# Binding the strands and loops of a DUF4232 protein

A phenylalanine on a β-strand is the landmark of this site, offering an aromatic face beside loops that carry aspartates and glycines. The target is a DUF4232 domain-containing protein from Streptomycetaceae, possibly one domain of it, and its partner is a helical minibinder of 63 residues. All structures here are computed, and effects on binding are inferred from those models rather than measured.

Target: MAEHGGEGAGDGRADDLEITAKDGTIDGDPDGTVVVELKNRGGRSCAISGYAGVDLKTNAGSLSAKRTGEQAPSAIVKAGESTFFGINYPYNKSGGSGIRVTGVLVTPPNETKTVSLPWPGAATLPVTDGSGSPVKVGPIGSAGQGG

Starting binder: QSEFAREFMRQVRRLLRRARRNESLFRFMLSRLLNLFLSRRRARRRRKYFARRAREEYRRALQ

The predicted pose of the binder on its target:
């Protein structure tokens, strides 16, 4: 007989997390920022640390965010509380069409489930050669130094 | 007096409006603002001062 719901409060699970994204750009920053909130809607504390997987859906395919490499703090997120991370991206300054962003996929750490969200940032990105992602994701629970 | 401090507090007030009653969001965004505002060329010792100023403004806005 299979048991369900056997994992303890130490696991961050996509089913128990409410994930939302909003524009987090600070006036005067040359780059854009999206802030992702991970709210614990479960009845227990959960541990969430590390980096989420972040992929932008675009009209030119999927674009994975590169981790900044900053040390992620350990975090216990109590029931009803939130932790956050940032996504930094360049603006399309050419005035041209660029690459149109249609959404963002967020995969919490140690999870295989992915959440699809509307993209709240700028509608386009500069054209990229695909060899290095210009989009960066910061560690969960820290604003990051690389911004 | 200082244009630097005035601009910082202006940005803090913008963050207050964006975060509303979500204090954890405010603190996260304030950390980002401090990182941007206080570059490596600016003294890191002022970070505590400006962080305190911003948190006091947030508390006052919620009373």
């Amino acid at each position: 007989m299979a048991e369900h719901g056997g994992e303890g409060a130490g696991d961050g699970r996509a089913d128990d997390l409410e994930i939302t994204a909003k524009d987090g750009t600070i006036d005067g920053d040359p780059d854009g920022t999206v802030v992702v909130e991970l709210k614990n809607r479960g009845g227990r504390s959960c541990a969430i640390s590390g980096y989420a997987g972040v992929d932008l859906k675009t009209n030119a395919g999927s674009l994975s965010a590169k981790r900044t490499g900053e040390q992620a703090p350990s975090a216990i997120v109590k029931a009803g509380e939130s932790t956050f991370f940032g996504i930094n991206y360049p603006y399309n300054k050419s005035g041209g069409s660029g690459i149109r962003v249609t959404g963002v996929l967020v995969t919490p750490p140690n999870e295989t489930k992915t959440v699809s969200l509307p993209w709240p940032g700028a509608a386009t990105l500069p054209v990229t050669d695909g060899s290095g992602s210009p989009v960066k994701v910061g560690p969960i629970g820290s604003a990051g130094q690389g911004g | 007096q200082s244009e630097f401090a005035r601009e910082f507090m202006r940005q803090v007030r913008r963050l207050l409006r964006r975060a509303r009653r979500n204090e954890s969001l405010f603190r996260f965004m304030l950390s980002r603002l401090l990182n941007l505002f206080l570059s490596r060329r600016r003294a890191r010792r002022r970070r505590k001062y400006f962080a305190r100023r911003a948190r006091e403004e947030y508390r006052r806005a919620l009373q």

The binder's second helix lays Ser24, Leu25 and Phe28 against that landmark, target Phe84. Its first helix presents Gln11, Arg14 and Arg18 to the target loop running from Asp23 to Asp27. Every replacement is made in the binder, and each design is compared with its parent, the best design up to that point.

## The acidic loop and the helices facing it

With serine in place of Arg18, alanine in place of Leu25 and lysine in place of Arg32, the binder is predicted to bind worse. No reliable pose emerges. In the parent, Arg18 hydrogen-bonds to the backbone of target Asp23 and Thr25, Leu25 covers target Phe84, and Arg32 pairs with target Asp29. Shortening all three side chains may weaken too many supports at once.

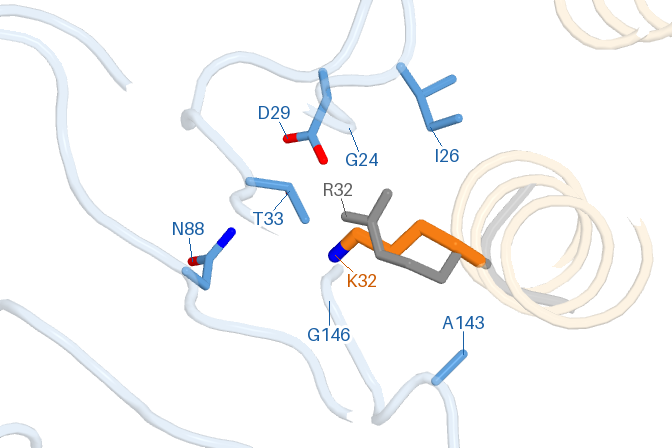
Lysine in place of Arg32, with the old side chain gray, the new one orange, and target residues including Asp29, Thr33 and Ala143 blue. The close-ups each come from a single predicted structure, whose polar contacts are dashed; the discussion ignores those that don't recur across predictions.

Lysine in place of Arg18, together with phenylalanine in place of Leu25, is expected to leave affinity about unchanged. The lysine gives up the bond to target Thr25 but forms a salt bridge with target Asp23, while the ring extends beyond target Phe84 to Lys22 and Val35. Gains and losses may cancel, and neither replacement is kept.

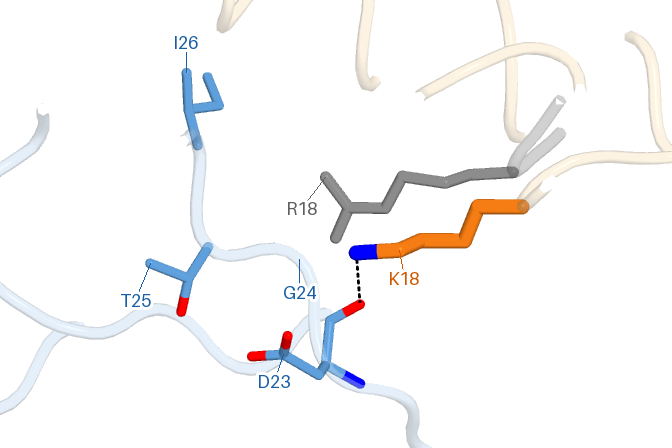
Lysine in place of Arg18, beside target Asp23, Gly24 and Thr25.

A design with lysine in place of Arg18, methionine in place of Phe28 and leucine in place of Met29 is computed to be unfavorable. The pose shifts, leaving Lys18 and Leu29 only grazing the target. Met28 still reaches target Val35 and Phe85 but loses Phe84, Ser142 and Ala143, suggesting that a flexible chain covers this surface less well than a ring.

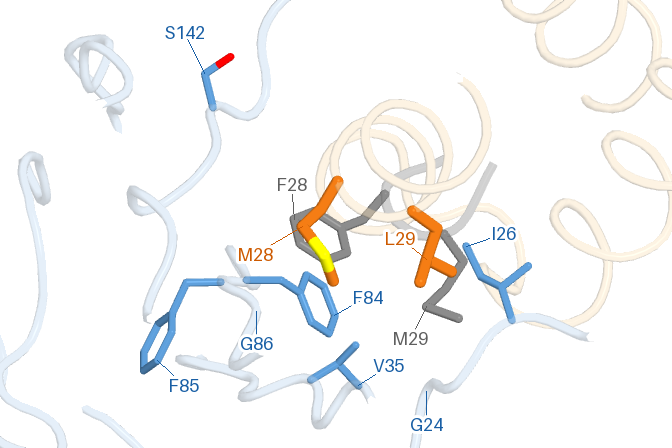
Methionine in place of Phe28 and leucine in place of Met29, near target Val35, Phe84 and Phe85.

Tyrosine in place of Arg18 and serine in place of Leu25 are expected to reduce affinity sharply. The model finds no dependable arrangement. The pair removes both a positive charge beside the acidic loop and a nonpolar cover for target Phe84, and either loss could matter.

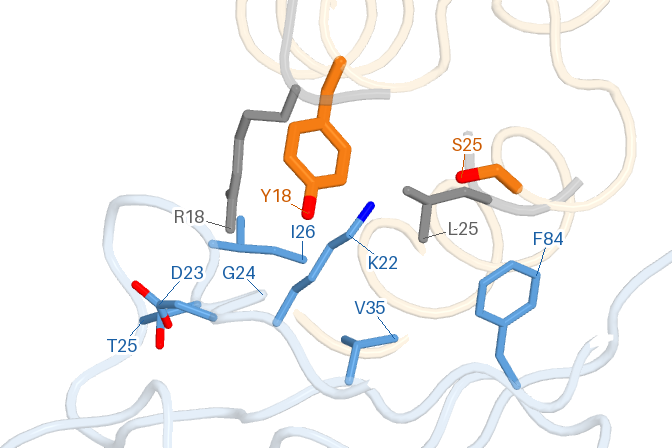
Tyrosine in place of Arg18 and serine in place of Leu25, with target Asp23, Thr25 and Phe84.

Histidine in place of Arg14, combined with serine in place of Arg18, is predicted to bind worse. The salt bridge to target Asp27 disappears, and Ser18 merely brushes target Lys22. These shorter, largely neutral side chains probably lack the reach and charge that suit the loop.

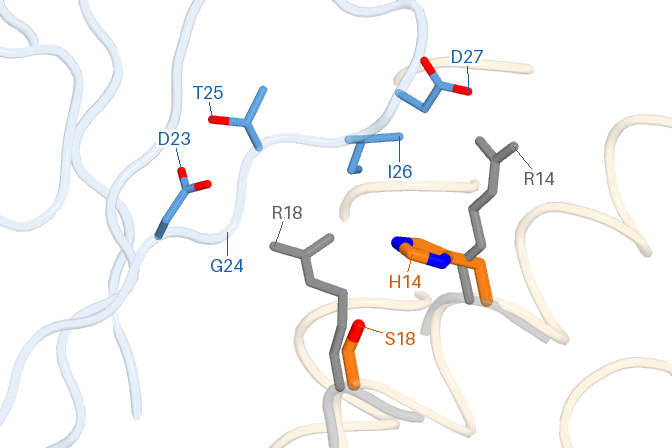
Histidine in place of Arg14 and serine in place of Arg18, facing target Asp23 through Asp27.

## The aromatic patch and its rim

Isoleucine in place of Gln11, tyrosine in place of Phe28 and arginine in place of Ser39 are together expected to enhance affinity. Tyr28 retains most of the old ring's packing and adds a hydrogen bond to the backbone of target Gly86. Ile11 rests against target Asp27 where glutamine bonded to its backbone, and Arg39 just reaches target Gly147. The hydroxyl is a plausible contributor, though its effect is not isolated. This design becomes the parent.

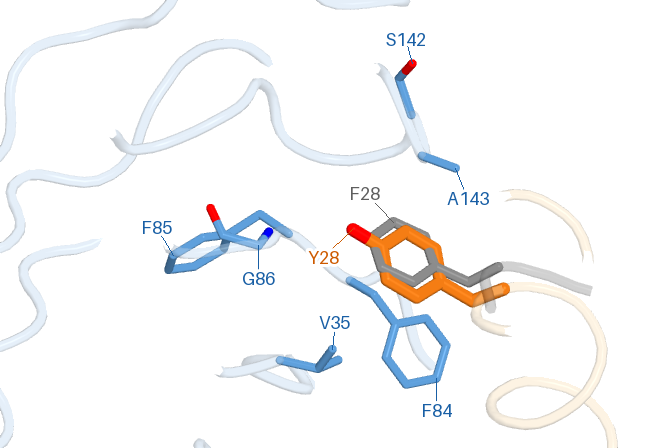
Tyrosine in place of Phe28, among target Val35, Phe84, Phe85 and Gly86.

Putting lysine in place of Tyr28 and methionine in place of Arg32 is computed to be strongly unfavorable. The complex has no convincing pose. Lysine brings charge to a largely nonpolar patch, and methionine cannot reproduce the arginine's hydrogen bonds to target Thr33 and the Ala143 backbone.

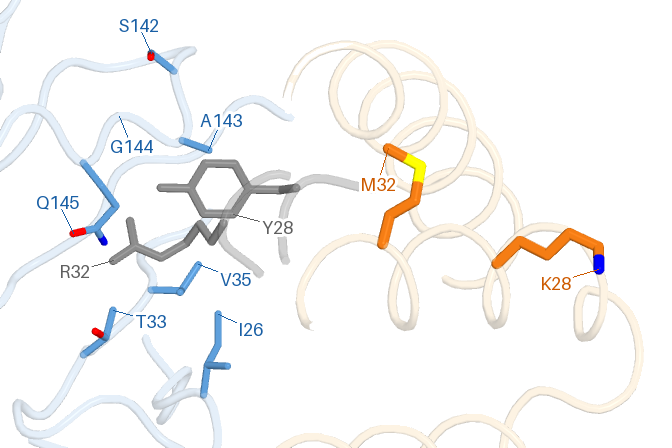
Lysine in place of Tyr28 and methionine in place of Arg32, overlaid on the parent's pose near target Thr33, Val35 and Ala143.

With serine in place of Asn22 and asparagine in place of Ser24, the design is predicted to bind much worse. Position 22 loses its hydrogen bond to target Glu37, and position 24 trades packing on target Phe84 for a bond to the target Ser82 backbone. Binder Met29 also leaves target Ile26 and Val35. These small residues may help seat the start of the second helix.

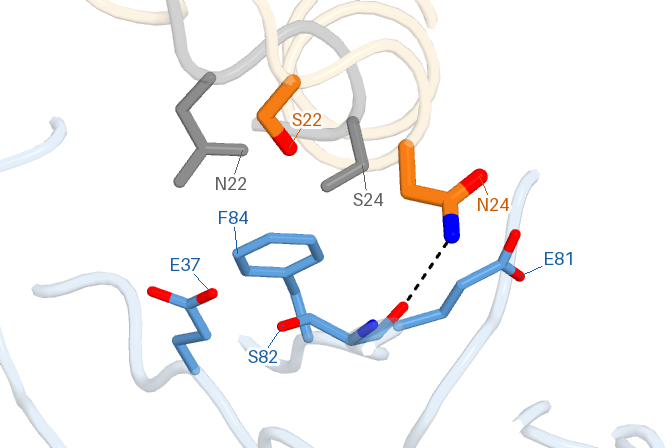
Serine in place of Asn22 and asparagine in place of Ser24, beside target Glu37, Ser82 and Phe84.

A large drop in affinity is expected from histidine in place of Ile11, valine in place of Tyr28 and glutamine in place of Arg32. His11 scarcely meets the loop, Val28 misses target Val35, Gly86 and Ala143, and Gln32 bonds to target Asn88. The binder shifts, losing its links to target Asp23 and Glu37. New hydrogen bonds elsewhere apparently do not compensate.

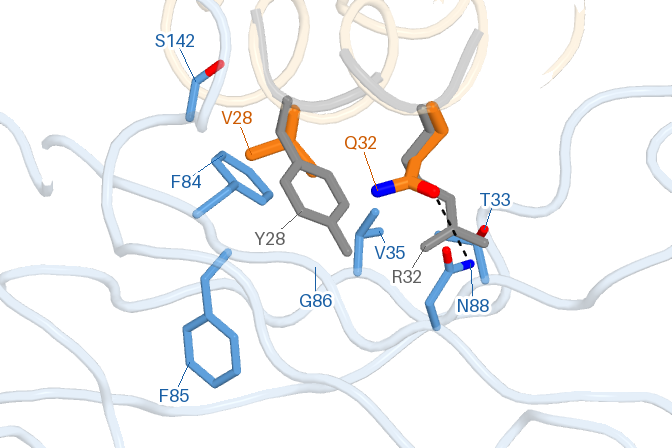
Valine in place of Tyr28 and glutamine in place of Arg32, with the parent overlaid on the new pose near target Thr33, Phe84 and Asn88.

Methionine in place of Arg18, phenylalanine in place of Tyr28 and valine in place of Leu33 are computed to be unfavorable. Val33 still meets target Ile26, and Phe28 still covers the patch. The clearer losses are polar: the bond to target Gly86, and the arginine's salt bridge and backbone bonds at the acidic loop.

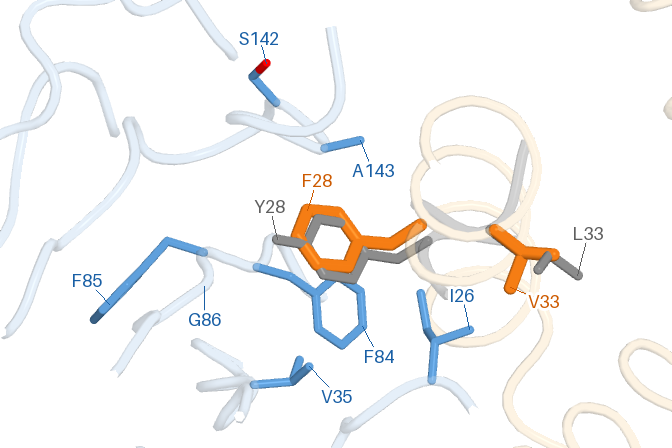
Phenylalanine in place of Tyr28 and valine in place of Leu33, with target Ile26, Phe84 and Gly86.

Predicted binding holds about level with tryptophan in place of Tyr28, glutamate in place of Leu33 and phenylalanine in place of Leu36. The indole covers the same patch and bonds to the backbone of target Ser142. Glu33 and Phe36 both preserve packing on target Ile26, and Glu33 adds a bond to the target Asp27 backbone. The site seems to accommodate larger rings, but the parent stays.

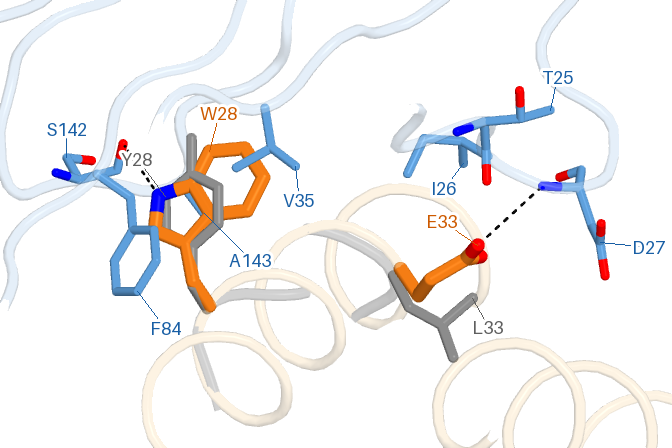
Tryptophan in place of Tyr28 and glutamate in place of Leu33, near target Ile26, Asp27, Phe84 and Ser142.

## The binder's loops

Lysine in place of Arg39 is computed to be roughly neutral and is not retained. The arginine only skims target Gly147, and lysine makes no lasting contact, so this touch probably contributes little.

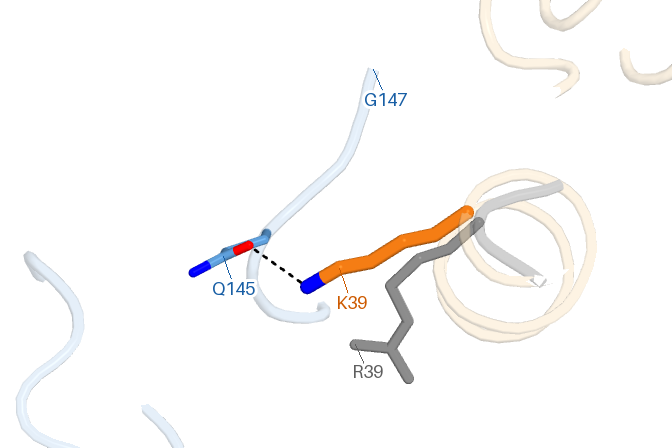
Lysine in place of Arg39, near target Gln145 and Gly147.

The design carrying arginine in place of Asn22, valine in place of Leu36 and aspartate in place of Arg39 is predicted to bind far worse. Its placement is uncertain. Possible causes include disturbing the bond to target Glu37, shortening the side chain over target Ile26, and adding negative charge near an acidic surface.

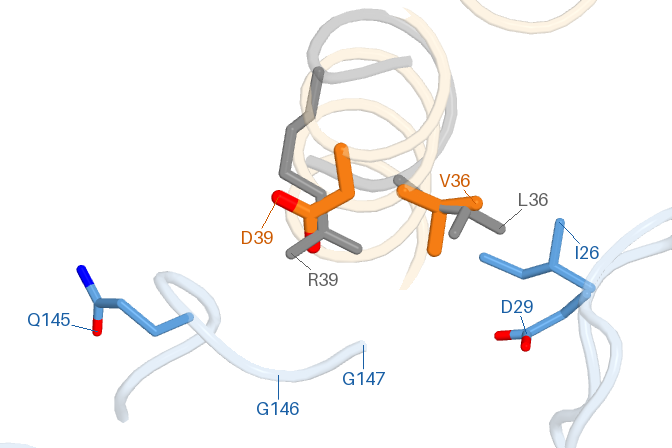
Valine in place of Leu36 and aspartate in place of Arg39, with target Ile26, Asp29 and Gly147.

Glycine in place of Arg42 is expected to enhance affinity. Neither residue makes steady contact with the target, so contacts do not explain the gain. Glycine may ease a turn in the binder's loop. The replacement is carried into the new parent.

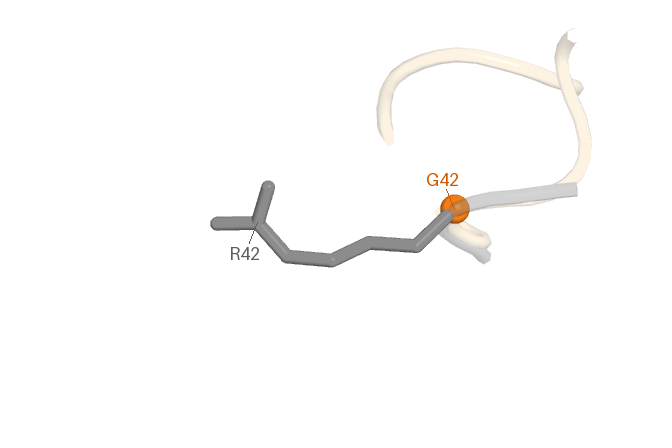
Glycine in place of Arg42, with no target residue close enough to be drawn.

## The face of the second helix

Valine in place of Leu25, paired with lysine in place of Tyr28, is computed to be highly unfavorable. No trustworthy pose results. Both original residues lie on target Phe84, which a shorter branch and a charged chain would probably cover poorly.

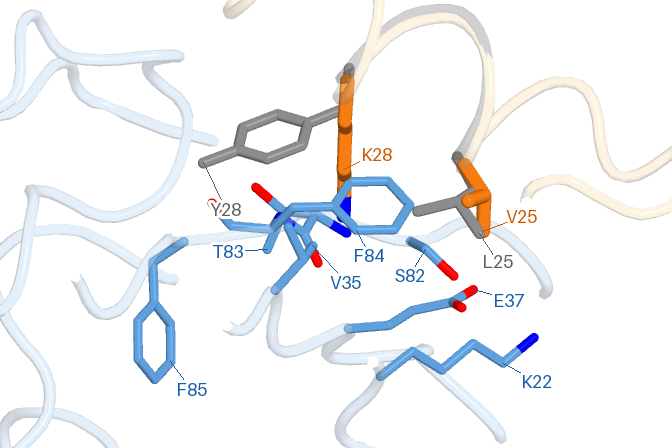
Valine in place of Leu25 and lysine in place of Tyr28, overlaid on the parent's pose near target Val35, Phe84 and Phe85.

Lysine in place of Tyr28 with alanine in place of Arg32 is expected to reduce affinity greatly. The binder again lacks a well-defined position. Besides losing the ring, it loses an arginine that in this parent bonds to target Asn88 and lies against Ala143. Lys28 recurs in these unsettled designs, although always with another replacement.

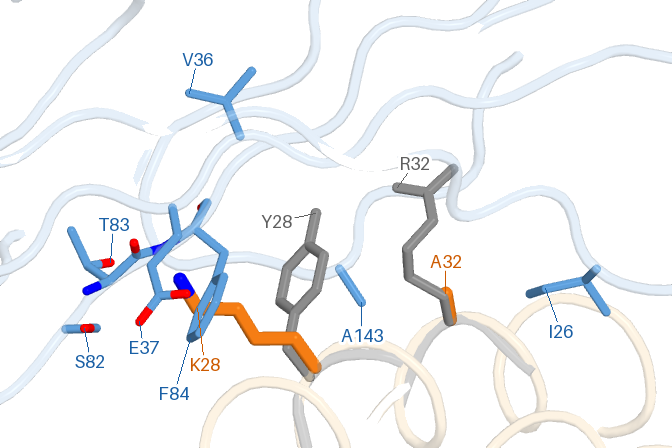
Lysine in place of Tyr28 and alanine in place of Arg32, overlaid on the parent's pose near target Ile26, Phe84 and Ala143.

With phenylalanine in place of Leu25 and glutamine in place of Met29, the design is predicted to bind better. The ring spans target Lys22, Val35 and Phe84, while glutamine turns simple packing on target Gly24 into a backbone hydrogen bond. Phe25 appeared earlier in a neutral design, so its benefit may depend on its companions. Both replacements pass to the new parent.

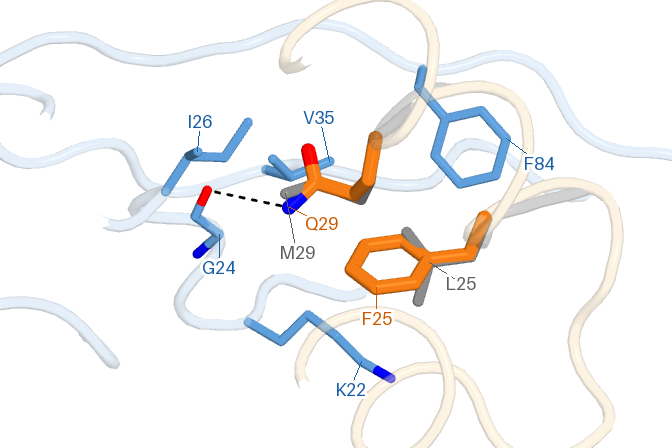
Phenylalanine in place of Leu25 and glutamine in place of Met29, with target Lys22, Gly24, Val35 and Phe84.

Tyrosine in place of Phe25 and glutamine in place of Leu33 are expected to reduce affinity severely. Tyr25 keeps target Val35 and Phe84 but loses Lys22, and Gln33 still meets target Ile26. Neither polar group gains a hydrogen bond to the target, which may be costly, but these small contact changes hardly explain so large a drop.

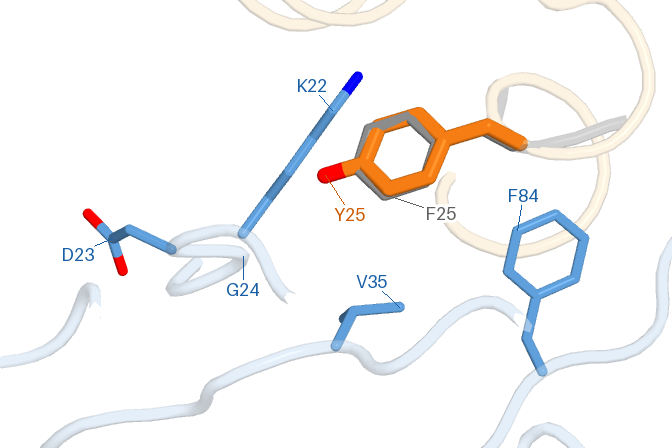
Tyrosine in place of Phe25, beside target Lys22, Val35 and Phe84.

## The assembled interface

The best design overall carries Ile11, Phe25, Tyr28, Gln29, Arg39 and Gly42. It has a confidently modelled interface and is predicted to bind far better than the starting binder.

Final binder: QSEFAREFMRIVRRLLRRARRNESFFRYQLSRLLNLFLRRRGARRRRKYFARRAREEYRRALQ

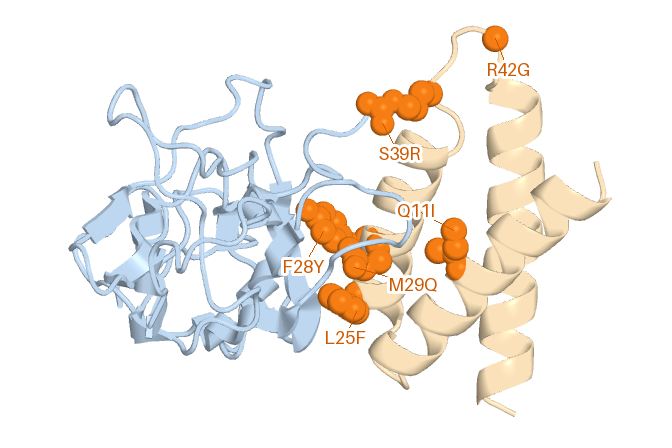
The final complex, with the target pale blue, the binder pale orange and side chains that differ from the start as orange spheres.

The predictions favor aromatic cover for target Val35, Phe84 and Phe85. Phenylalanine suits binder position 25, and position 28 does well with a ring that also donates a backbone hydrogen bond, as tyrosine does to target Gly86. Binder Asn22 and Ser24 hold the rim at target Glu37 and Phe84.

Along the loop, the models favor binder Arg14 and Arg18 opposite target Asp27 and Asp23, with Ile11 alongside and Gln29 bonding to the target Gly24 backbone. Binder Arg32 reaches target Thr33 and Ala143, while Leu33 and Leu36 cover target Ile26. Away from the interface, glycine is preferred to arginine at position 42.

Most of these preferences come from combined replacements and remain inferences. With that caution, the predictions argue against small or polar residues at binder position 25, nonaromatic residues at 28, loss of positive charge at 14 and 18, and giving up Arg32 or the Asn22 and Ser24 pair.